# Substitutions in a minibinder against a Zymomonas putative HAD-superfamily hydrolase

Target, a putative hydrolase of the HAD superfamily from Zymomonas: MNSSLQHIENWIFDLDNTLYPPDADLFTHIDKRMAYYISVKLNLPLEKSQKLQQDYYLKYGASLVGLYRYHNIDPYEYLAYVHNIEMNSLSPDLELRKSIENLPGRKWIFTNGDQPYAEQVLERRGLSGVFEGVFDIHSSQYRPKPDPSCYQLMLEKFQAEPEQSLFVDDMACNLLPAKDQGMTTVWVNHGLKGQDGHITEGHEKIDYEIYDVGSWLKEITA

Starting binder: MDEANLKFTKEFLEQPEYNKGYITVEKDEETGYYYLKDKDGNYLDRVKIEDLTEEEKEKLDKMR

The predicted pose of the binder on its target:
Amino acid sequence: MNSSLQHIENWIFDLDNTLYPPDADLFTHIDKRMAYYISVKLNLPLEKSQKLQQDYYLKYGASLVGLYRYHNIDPYEYLAYVHNIEMNSLSPDLELRKSIENLPGRKWIFTNGDQPYAEQVLERRGLSGVFEGVFDIHSSQYRPKPDPSCYQLMLEKFQAEPEQSLFVDDMACNLLPAKDQGMTTVWVNHGLKGQDGHITEGHEKIDYEIYDVGSWLKEITA
Amino acid sequence: MDEANLKFTKEFLEQPEYNKGYITVEKDEETGYYYLKDKDGNYLDRVKIEDLTEEEKEKLDKMR
């Protein structure tokens, strides 16, 4: 283990665009289903529904938050519907699986999605059984990343000491509150526009910038 | 998977006509589904033909 990381006992991973690459393109279809759901439930034209979905995503980190707060949308019904997609673009990654299994300590998922969706993605990626648990948007009480409040709840659920915990996420804005808790932070930079979450400060709170999770995990455990 | 899709298709069919103008329908007898698409042809949803009433099928057929 890299000497700077020998104290890490909890390895916490974002799901989307972190445990699979963004070219899997799950969100094109999910976003369409979100717009359609909103159009039906709120009786809005499809284009206005798409705009609303995008605005809530940008404001809150997940469209569900705005829909729940201001439109009384049932979170379980919404998530079950919009995640009802084909995942054929995902394939097993046995090298990634091995790299995560070789990490000393406990492995966890911290996602703005829900646990049923996470389990489907993990199955498609060949990662079933690798993680001890999931902190999802329901666990966050609908204040998901990067809202500071969910990080303490997540650490308590996992019984994880923040100074012995490492968090990997592709959205830089999600790492800032983790650092404020005392966690080690790892940014998966895909080179995508807006991936940083439009942060204007706090870049010093990112301890590691990496380009591929599997390769980085091999490097640090070699 | 199909139960949630059926529910939303039925709710959609009860909406005013102006909301239906943004969606096109393809009927595929070999797969046994109606497919709902946006104006650009992007797939939105599907529903089994056999799960629909004759009235619901008539409404979808008018959107083809």
């Amino acid at each position: 283990m890299n000497s700077s990381l020998q104290h890490i006992e909890n390895w916490i991973f974002d799901l989307d665009n972190t445990l699979y690459p963004p070219d899997a393109d799950l969100f094109t279809h999910i976003d369409k289903r979100m717009a359609y759901y909103i159009s039906v439930k709120l009786n809005l034209p499809l284009e206005k529904s798409q705009k609303l979905q995008q605005d809530y995503y940008l404001k809150y980190g997940a469209s569900l938050v705005g829909l729940y707060r201001y439109h009384n949308i049932d979170p379980y019904e919404y998530l079950a519907y919009v995640h009802n997609i084909e995942m054929n673009s995902l394939s097993p990654d046995l090298e990634l699986r091995k790299s995560i299994e070789n990490l000393p300590g406990r492995k966890w998922i911290f996602t703005n999605g829900d646990q049923p969706y996470a389990e489907q993605v993990l199955e498609r990626r060949g990662l079933s059984g690798v993680f001890e648990g999931v902190f999802d948007i329901h666990s966050s009480q609908y204040r998901p990343k990067p809202d500071p409040s969910c990080y303490q709840l997540m650490l308590e659920k996992f019984q994880a000491e923040p100074e012995q915990s490492l968090f990997v996420d592709d959205m830089a804005c999600n790492l800032l509150p983790a650092k404020d808790q005392g966690m080690t932070t790892v940014w998966v930079n895909h080179g995508l526009k807006g991936q940083d979450g439009h942060i204007t400060e706090g870049h010093e709170k990112i301890d590691y910038e990496i380009y591929d999770v599997g390769s980085w995990l091999k490097e640090i455990t070699a | 998977m199909d139960e949630a899709n059926l529910k939303f298709t039925k709710e959609f069919l009860e909406q005013p006509e102006y909301n239906k103008g943004y969606i096109t329908v393809e009927k595929d007898e070999e797969t046994g589904y109606y497919y709902l698409k946006d104006k650009d042809g992007n797939y939105l949803d599907r529903v089994k033909i056999e799960d629909l009433t004759e009235e619901e099928k008539e409404k979808l057929d008018k959107m083809r």

All structures and substitution effects described here come from computation, with no experimental measurement.

## Q15→V + D45→V

Binder substitutions Q15→V + D45→V register a drop in predicted affinity against the parent, the best design so far, which here is the starting binder. In the parent, Q15 hydrogen-bonds to the backbone of target V40, while D45 forms a salt bridge with target R33 and a hydrogen bond with target Y81. Valine side chains can make none of these bonds, which may explain why the candidate has no reliable bound model.

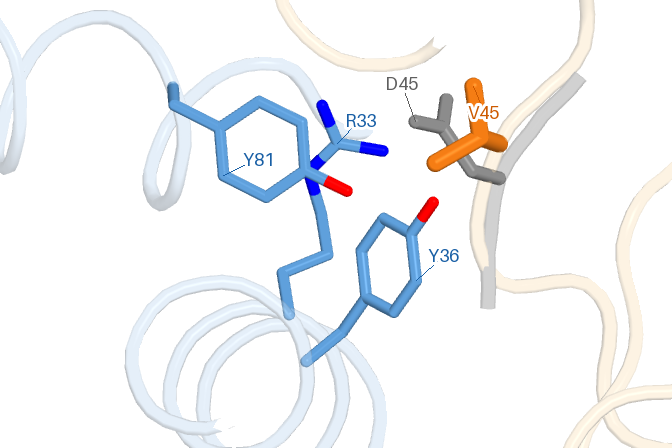
D45→V beside target R33, Y36 and Y81, with the old side chain gray, the new one orange and target residues blue. Here and below, any dashes link polar atoms that lie close in one sampled model; some don't hold up in repeat predictions, and the text doesn't count them.

## F8→W + F12→V + Q15→F

The candidate with F8→W + F12→V + Q15→F is predicted to underperform the parent. On the binder's first helix, F8 lies against target Y37, V40, K41 and Y81, and F12 also meets target V40. Tryptophan may crowd this patch, valine may fall short of it, and phenylalanine lacks the hydrogen-bonding amide of Q15. The candidate's placement is uncertain, and the three effects cannot be separated.

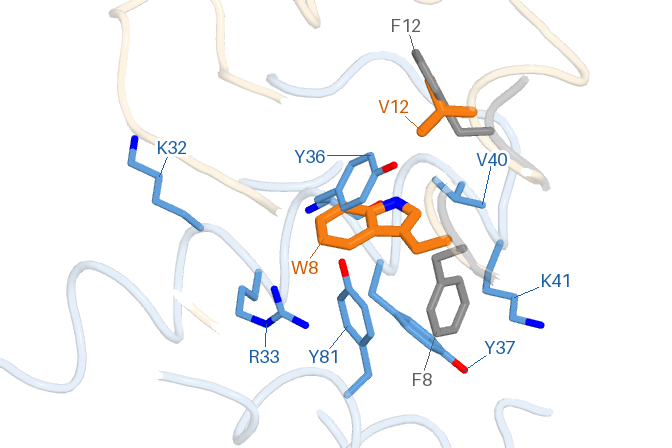
F8→W + F12→V, superimposed on the parent's pose, near target Y36, Y37, V40, K41 and Y81.

## Y18→I

The Y18→I change seems to help predicted binding greatly. The loop tyrosine only grazes target N43, whereas isoleucine settles against target N43, L44 and P45. A compact, branched hydrophobic side chain apparently fits this target loop better.

Nearby, binder N19 gains hydrogen bonds to target S39 and the backbone of target L46, and binder Y22 reaches target E47. These gains appear to outweigh polar contacts lost at binder M1, N5 and K7. This candidate becomes the parent.

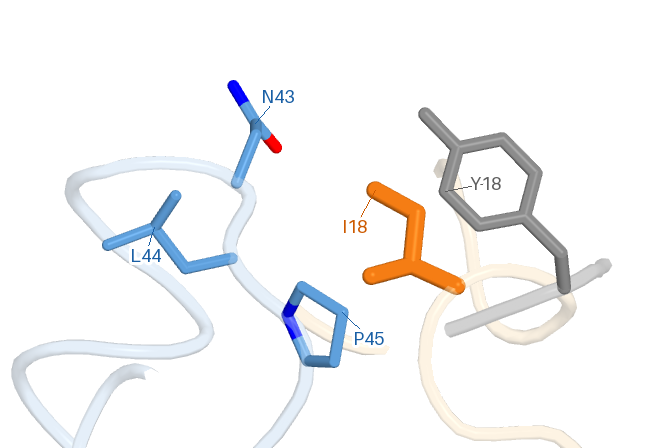
Y18→I beside target N43, L44 and P45.

## I18→M + I23→V + N42→E

Consider I18→M + I23→V + N42→E: relative to the parent, computed affinity is sharply lowered. Binder M18 touches the same target loop as isoleucine, and E42 stays against target K32 without forming a salt bridge. The shorter V23 loses target Y36 and only brushes target L46. That lost packing may contribute, although it is not tested alone, and renewed polar contacts at binder M1, N5 and K7 do not compensate.

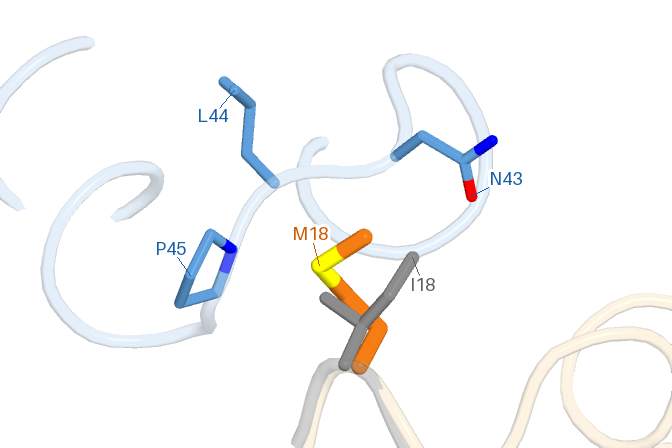
I18→M beside target N43, L44 and P45.

## M1→V + I18→L + N19→M

As a result of M1→V + I18→L + N19→M, predicted affinity decreases steeply. No dependable complex is obtained. Methionine cannot reproduce the hydrogen bonds from binder N19 to target S39 and L46, while leucine changes the shape presented to target N43, L44 and P45. Valine also shortens the residue resting on target N84. Any of these could contribute.

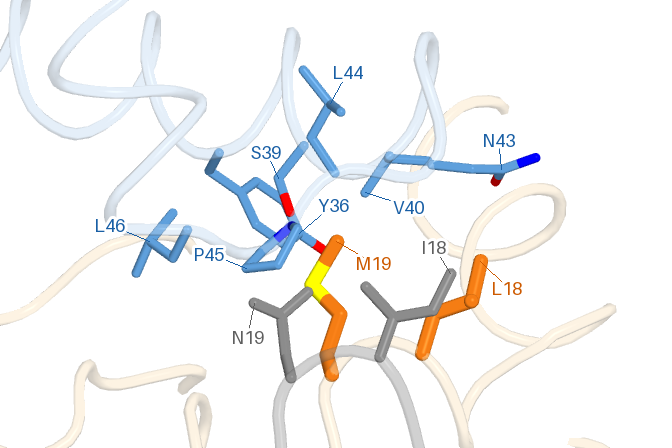
I18→L + N19→M near target S39, N43, L44, P45 and L46.

## D45→S

The D45→S candidate's modelled engagement with the target fades markedly. Serine, on the binder's third strand, still touches target Y36 but gives up the salt bridge to target R33 and both packing and hydrogen bonding with target Y81. Binder L44 also loses its backbone hydrogen bond to target R33, and binder F8 loses target Y36 and V40. The carboxylate therefore seems to help seat both the strand and the helix.

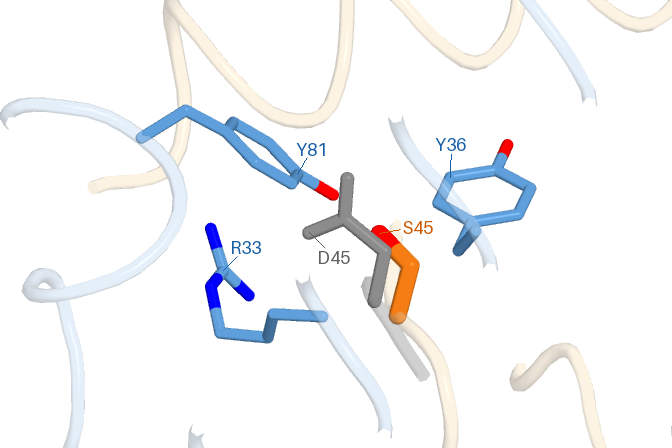
D45→S beside target R33, Y36 and Y81.

## I23→K

I23→K registers a large drop in predicted affinity. The parent's loop isoleucine rests on the ring of target Y36. Lysine would bring a charge to this nonpolar contact, plausibly at a cost in lost hydration, although the candidate cannot be placed reliably enough to show this.

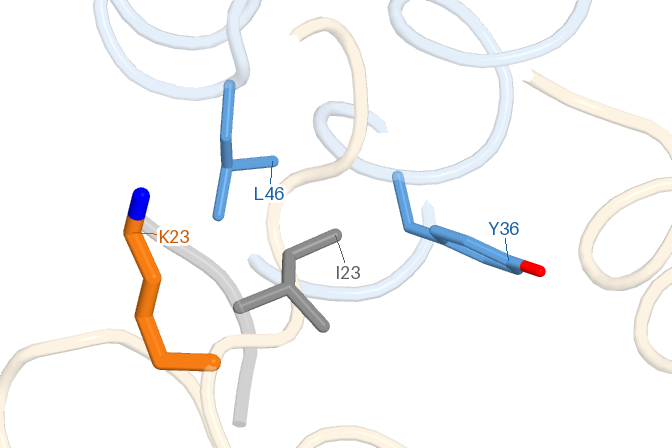
I23→K near target Y36 and L46.

## L44→Y

The binder carrying L44→Y is predicted to underperform the parent by a wide margin. Tyrosine keeps leucine's contacts with target K32 and Y36 and adds target L46. However, the backbone hydrogen bond to target R33 disappears, and binder Y22 leaves target P45. The larger ring may displace the strand, so added contact need not mean a better fit.

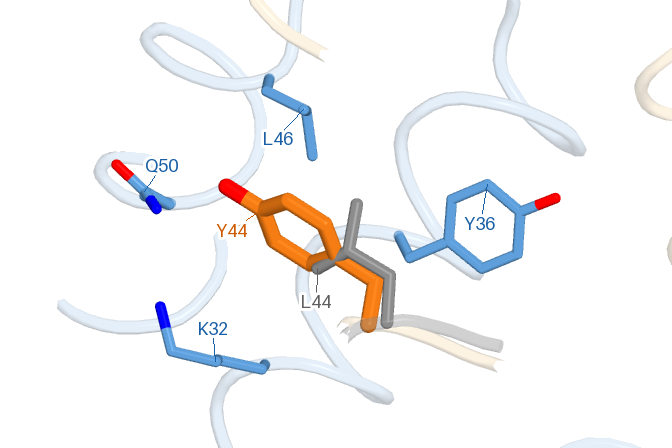
L44→Y beside target K32, Y36, L46 and Q50.

## M1→Q + N19→Y

The M1→Q + N19→Y change seems to hurt predicted binding badly, and it leaves the bound arrangement unresolved. In the parent, M1 touches target N84, and the small amide of N19 links target S39 with the backbone of target L46. Tyrosine is probably too long to preserve that geometry, although an effect of Q1 cannot be excluded.

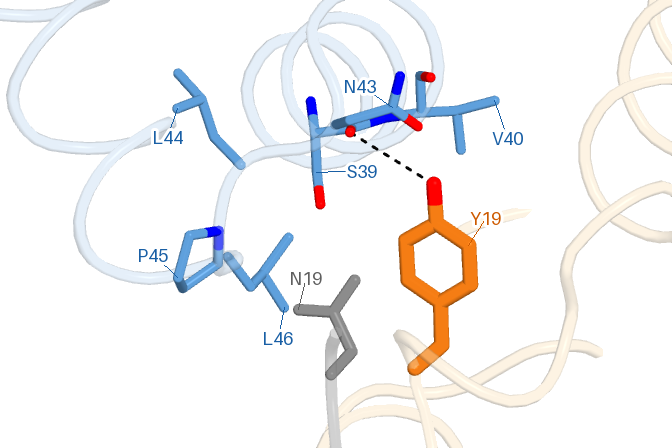
N19→Y near target S39, V40, N43, L44, P45 and L46.

## N19→H + L44→E

With N19→H + L44→E, expected affinity is much lower than the parent's, and no trustworthy complex emerges. Histidine can hydrogen-bond, but its ring may not meet target S39 and L46 as asparagine does. Glutamate puts a charge where binder L44 lies against target K32 and Y36. Despite the nearby lysine, that site may favor nonpolar packing.

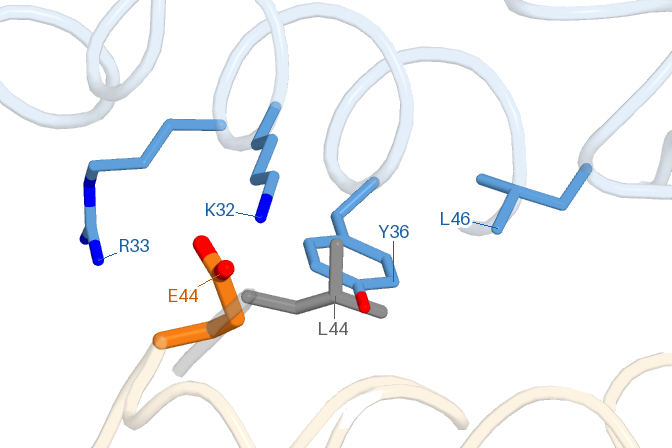
L44→E near target K32, R33, Y36 and L46.

## Q15→N + Y43→W + D45→Y

As a result of Q15→N + Y43→W + D45→Y, computed affinity decreases greatly. In the parent, Q15 only skims target N43, and binder Y43 only skims target K32 and R33. D45 has more to lose, since tyrosine cannot replace its salt bridge to target R33. That reading agrees with D45→S, but the candidate's own contacts are uncertain.

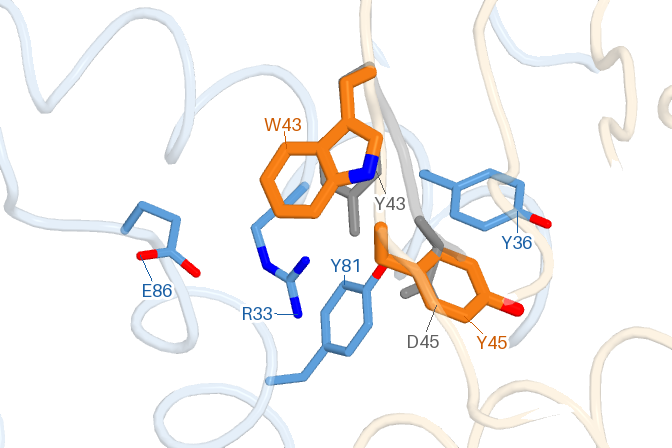
Y43→W + D45→Y near target R33, Y36, Y81 and E86.

## L36→Q

The L36→Q candidate's engagement with the target is predicted to weaken severely, with no well-defined binding mode. Binder L36, on the second strand, is one of several hydrophobic residues gathered around target Y36. A polar amide probably suits that cluster poorly and might also disturb the binder's own fold.

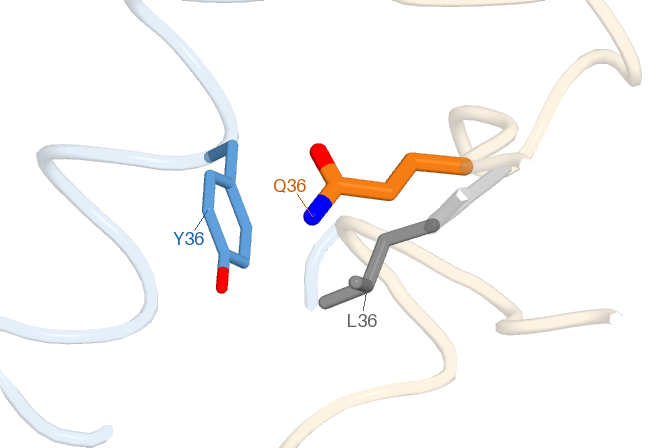
L36→Q, superimposed on the parent's pose, beside target Y36.

## F8→L + Q15→N

F8→L + Q15→N registers a rise in predicted affinity. Leucine keeps the packing against target Y36, Y37, V40 and Y81 and gives up target K41, suggesting that this patch does not require an aromatic partner. N15 hydrogen-bonds to target N43, which glutamine scarcely touches.

Binder N5 regains its hydrogen bond to target R33, and binder K7 its salt bridge to target E77, although K7 also approaches the like-charged target K41. Neither substitution can be credited alone, and both join Y18→I in the new parent.

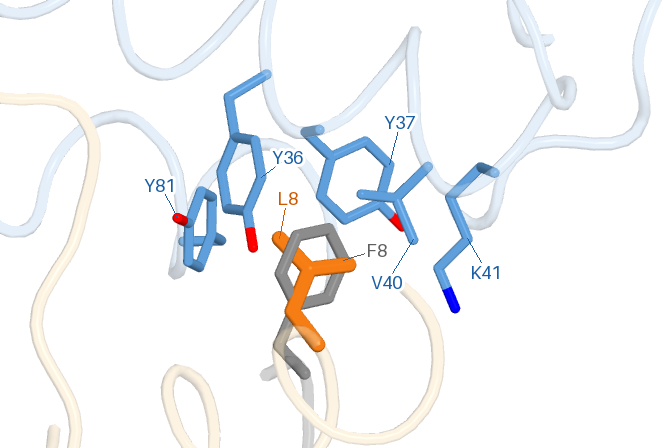
F8→L beside target Y36, Y37, V40, K41 and Y81.

## N5→M + E11→W + L44→E

The candidate with N5→M + E11→W + L44→E is predicted to fall far short of the parent. It removes the side chains that hydrogen-bond to target R33 and pair with the charge of target K41, and again puts glutamate beside target Y36. No convincing complex is modelled. Both candidates containing L44→E fare poorly, but neither isolates it.

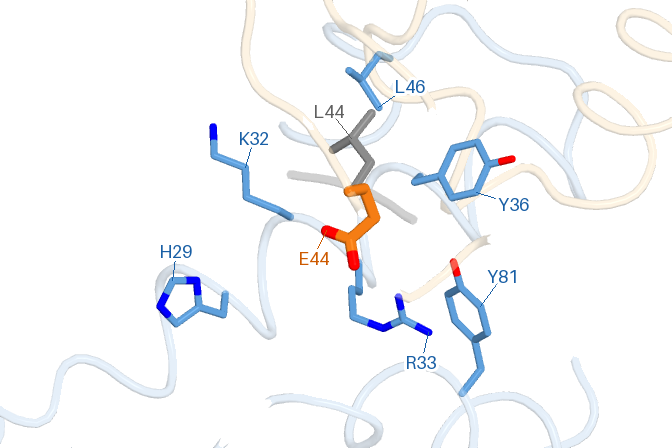
L44→E, superimposed on the parent's pose, near target K32, R33, Y36 and L46.

## F12→V + D45→F

The F12→V + D45→F change seems to hurt computed binding considerably. Valine offers less surface than binder F12 for covering target Y36 and V40. Phenylalanine at position 45 can supply neither the salt bridge to target R33 nor the hydrogen bond to target Y81. These explanations rest on the parent's contacts, because the candidate's position is poorly determined.

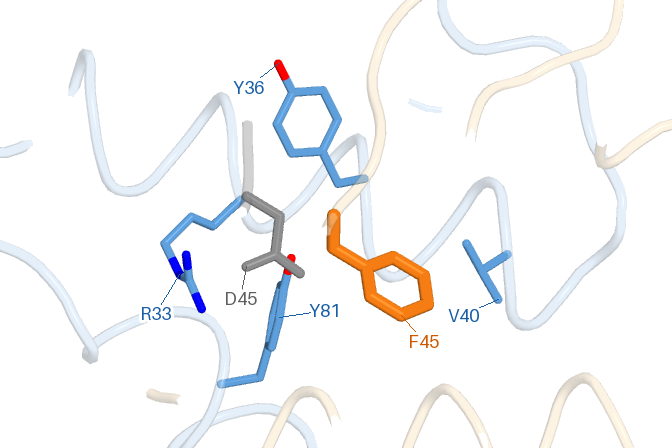
D45→F near target R33, Y36, V40 and Y81.

## N5→L + N42→D

Consider N5→L + N42→D: relative to the parent, predicted affinity is lowered. Binder position 5 trades a hydrogen bond to target R33 for packing against target Y81, while D42 adds a salt bridge to target K32. Binder I23 gains target L46, and binder Y22 loses target P45. This mix of gains and losses does not clearly explain the decline.

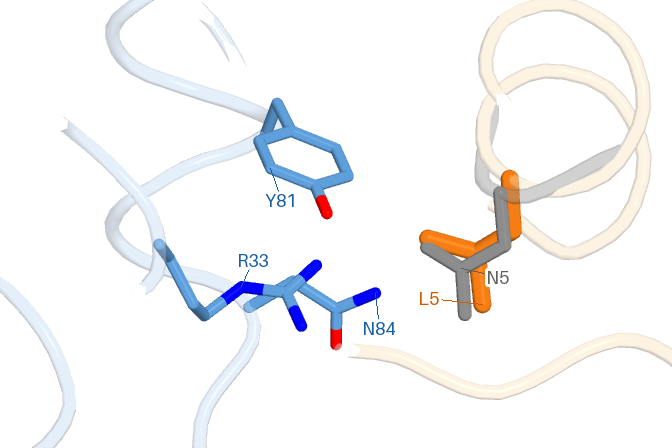
N5→L beside target R33, Y81 and N84.

## A4→L + L8→I + Y43→E

As a result of A4→L + L8→I + Y43→E, predicted affinity increases. Binder A4 hardly reaches target Y81, whereas leucine extends across target E77, A80 and Y81. I8 keeps the same partners as L8, E43 makes only marginal contact with target K32, and binder Y22 loses target P45. The added packing at position 4 is a plausible contributor, but no candidate isolates it. All three substitutions pass into the parent.

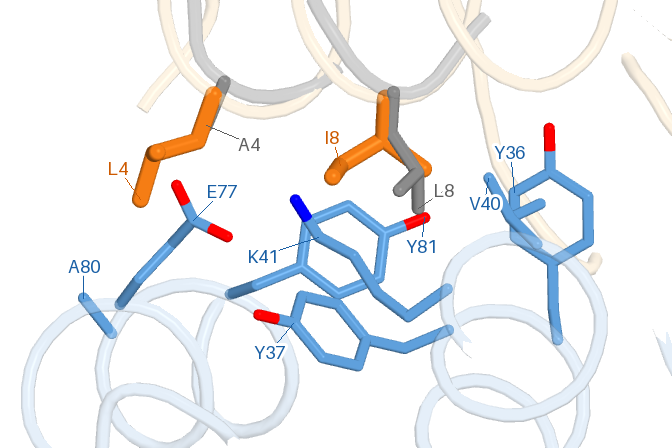
A4→L + L8→I beside target Y36, Y37, V40, E77, A80 and Y81.

## L4→A + I8→H + E11→I

The L4→A + I8→H + E11→I candidate's engagement with the target is expected to fade sharply, and its bound geometry is uncertain. Alanine would withdraw packing from target E77, A80 and Y81. Histidine brings polarity to the patch around target Y37 and V40, and isoleucine cannot form the salt bridge to target K41. Each could loosen the first helix's hold.

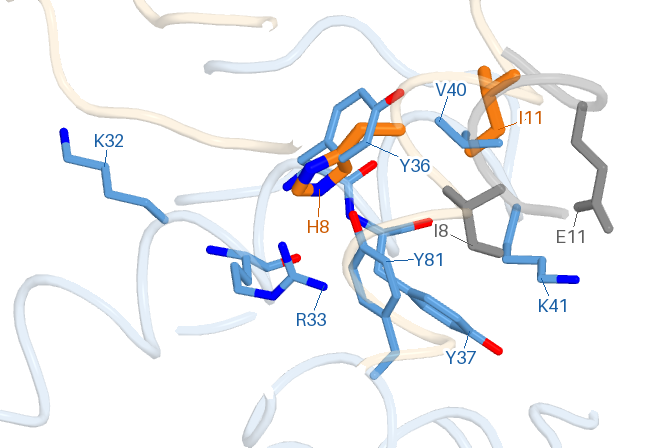
I8→H + E11→I, superimposed on the parent's pose, near target Y36, Y37, V40, K41 and Y81.

## A4→L + F8→I + Q15→N + Y18→I + Y43→E

The best design of the series carries these five substitutions and ranks far above the starting binder in predicted binding.

Its sequence is: MDELNLKITKEFLENPEINKGYITVEKDEETGYYYLKDKDGNELDRVKIEDLTEEEKEKLDKMR

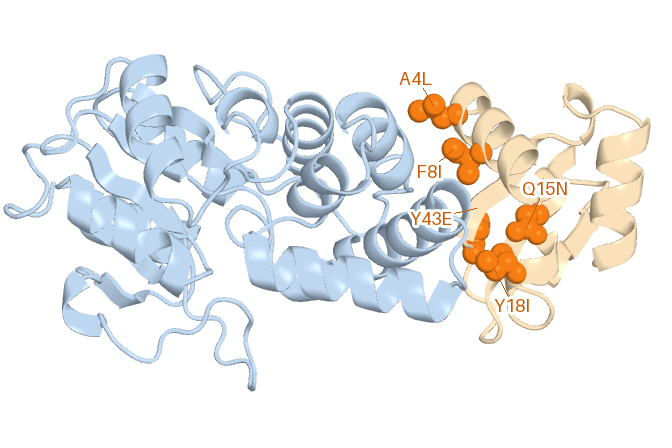
The whole final complex, with the target pale blue, the binder pale orange and side chains that differ from the start as orange spheres.

## What the predictions favor

The predictions favor hydrophobic cover over the target's helical surface at Y36, Y37, V40 and Y81. Binder L4, I8 and F12 supply it from the first helix, while binder I23, L36 and L44 gather around target Y36. At the target loop from N43 to P45, isoleucine at binder position 18 is strongly preferred to tyrosine.

Short polar side chains are favored around this core. The best supported is binder D45, which engages target R33 and Y81; every candidate that replaces it ranks lower. Binder N19 bonds to target S39 and L46, binder N15 to target N43 and binder N5 to target R33, while the longer E11 pairs with target K41. Evidence for these four comes only from combined substitutions.

Single substitutions argue against removing the carboxylate at binder position 45, placing lysine at 23 or glutamine at 36, and enlarging 44 to tyrosine. Combined substitutions also caution against bulkier residues at 19, valine at 12 and glutamate at 44. Overall, the predictions favor well-fitted nonpolar side chains that leave the neighboring hydrogen bonds and salt bridges in place.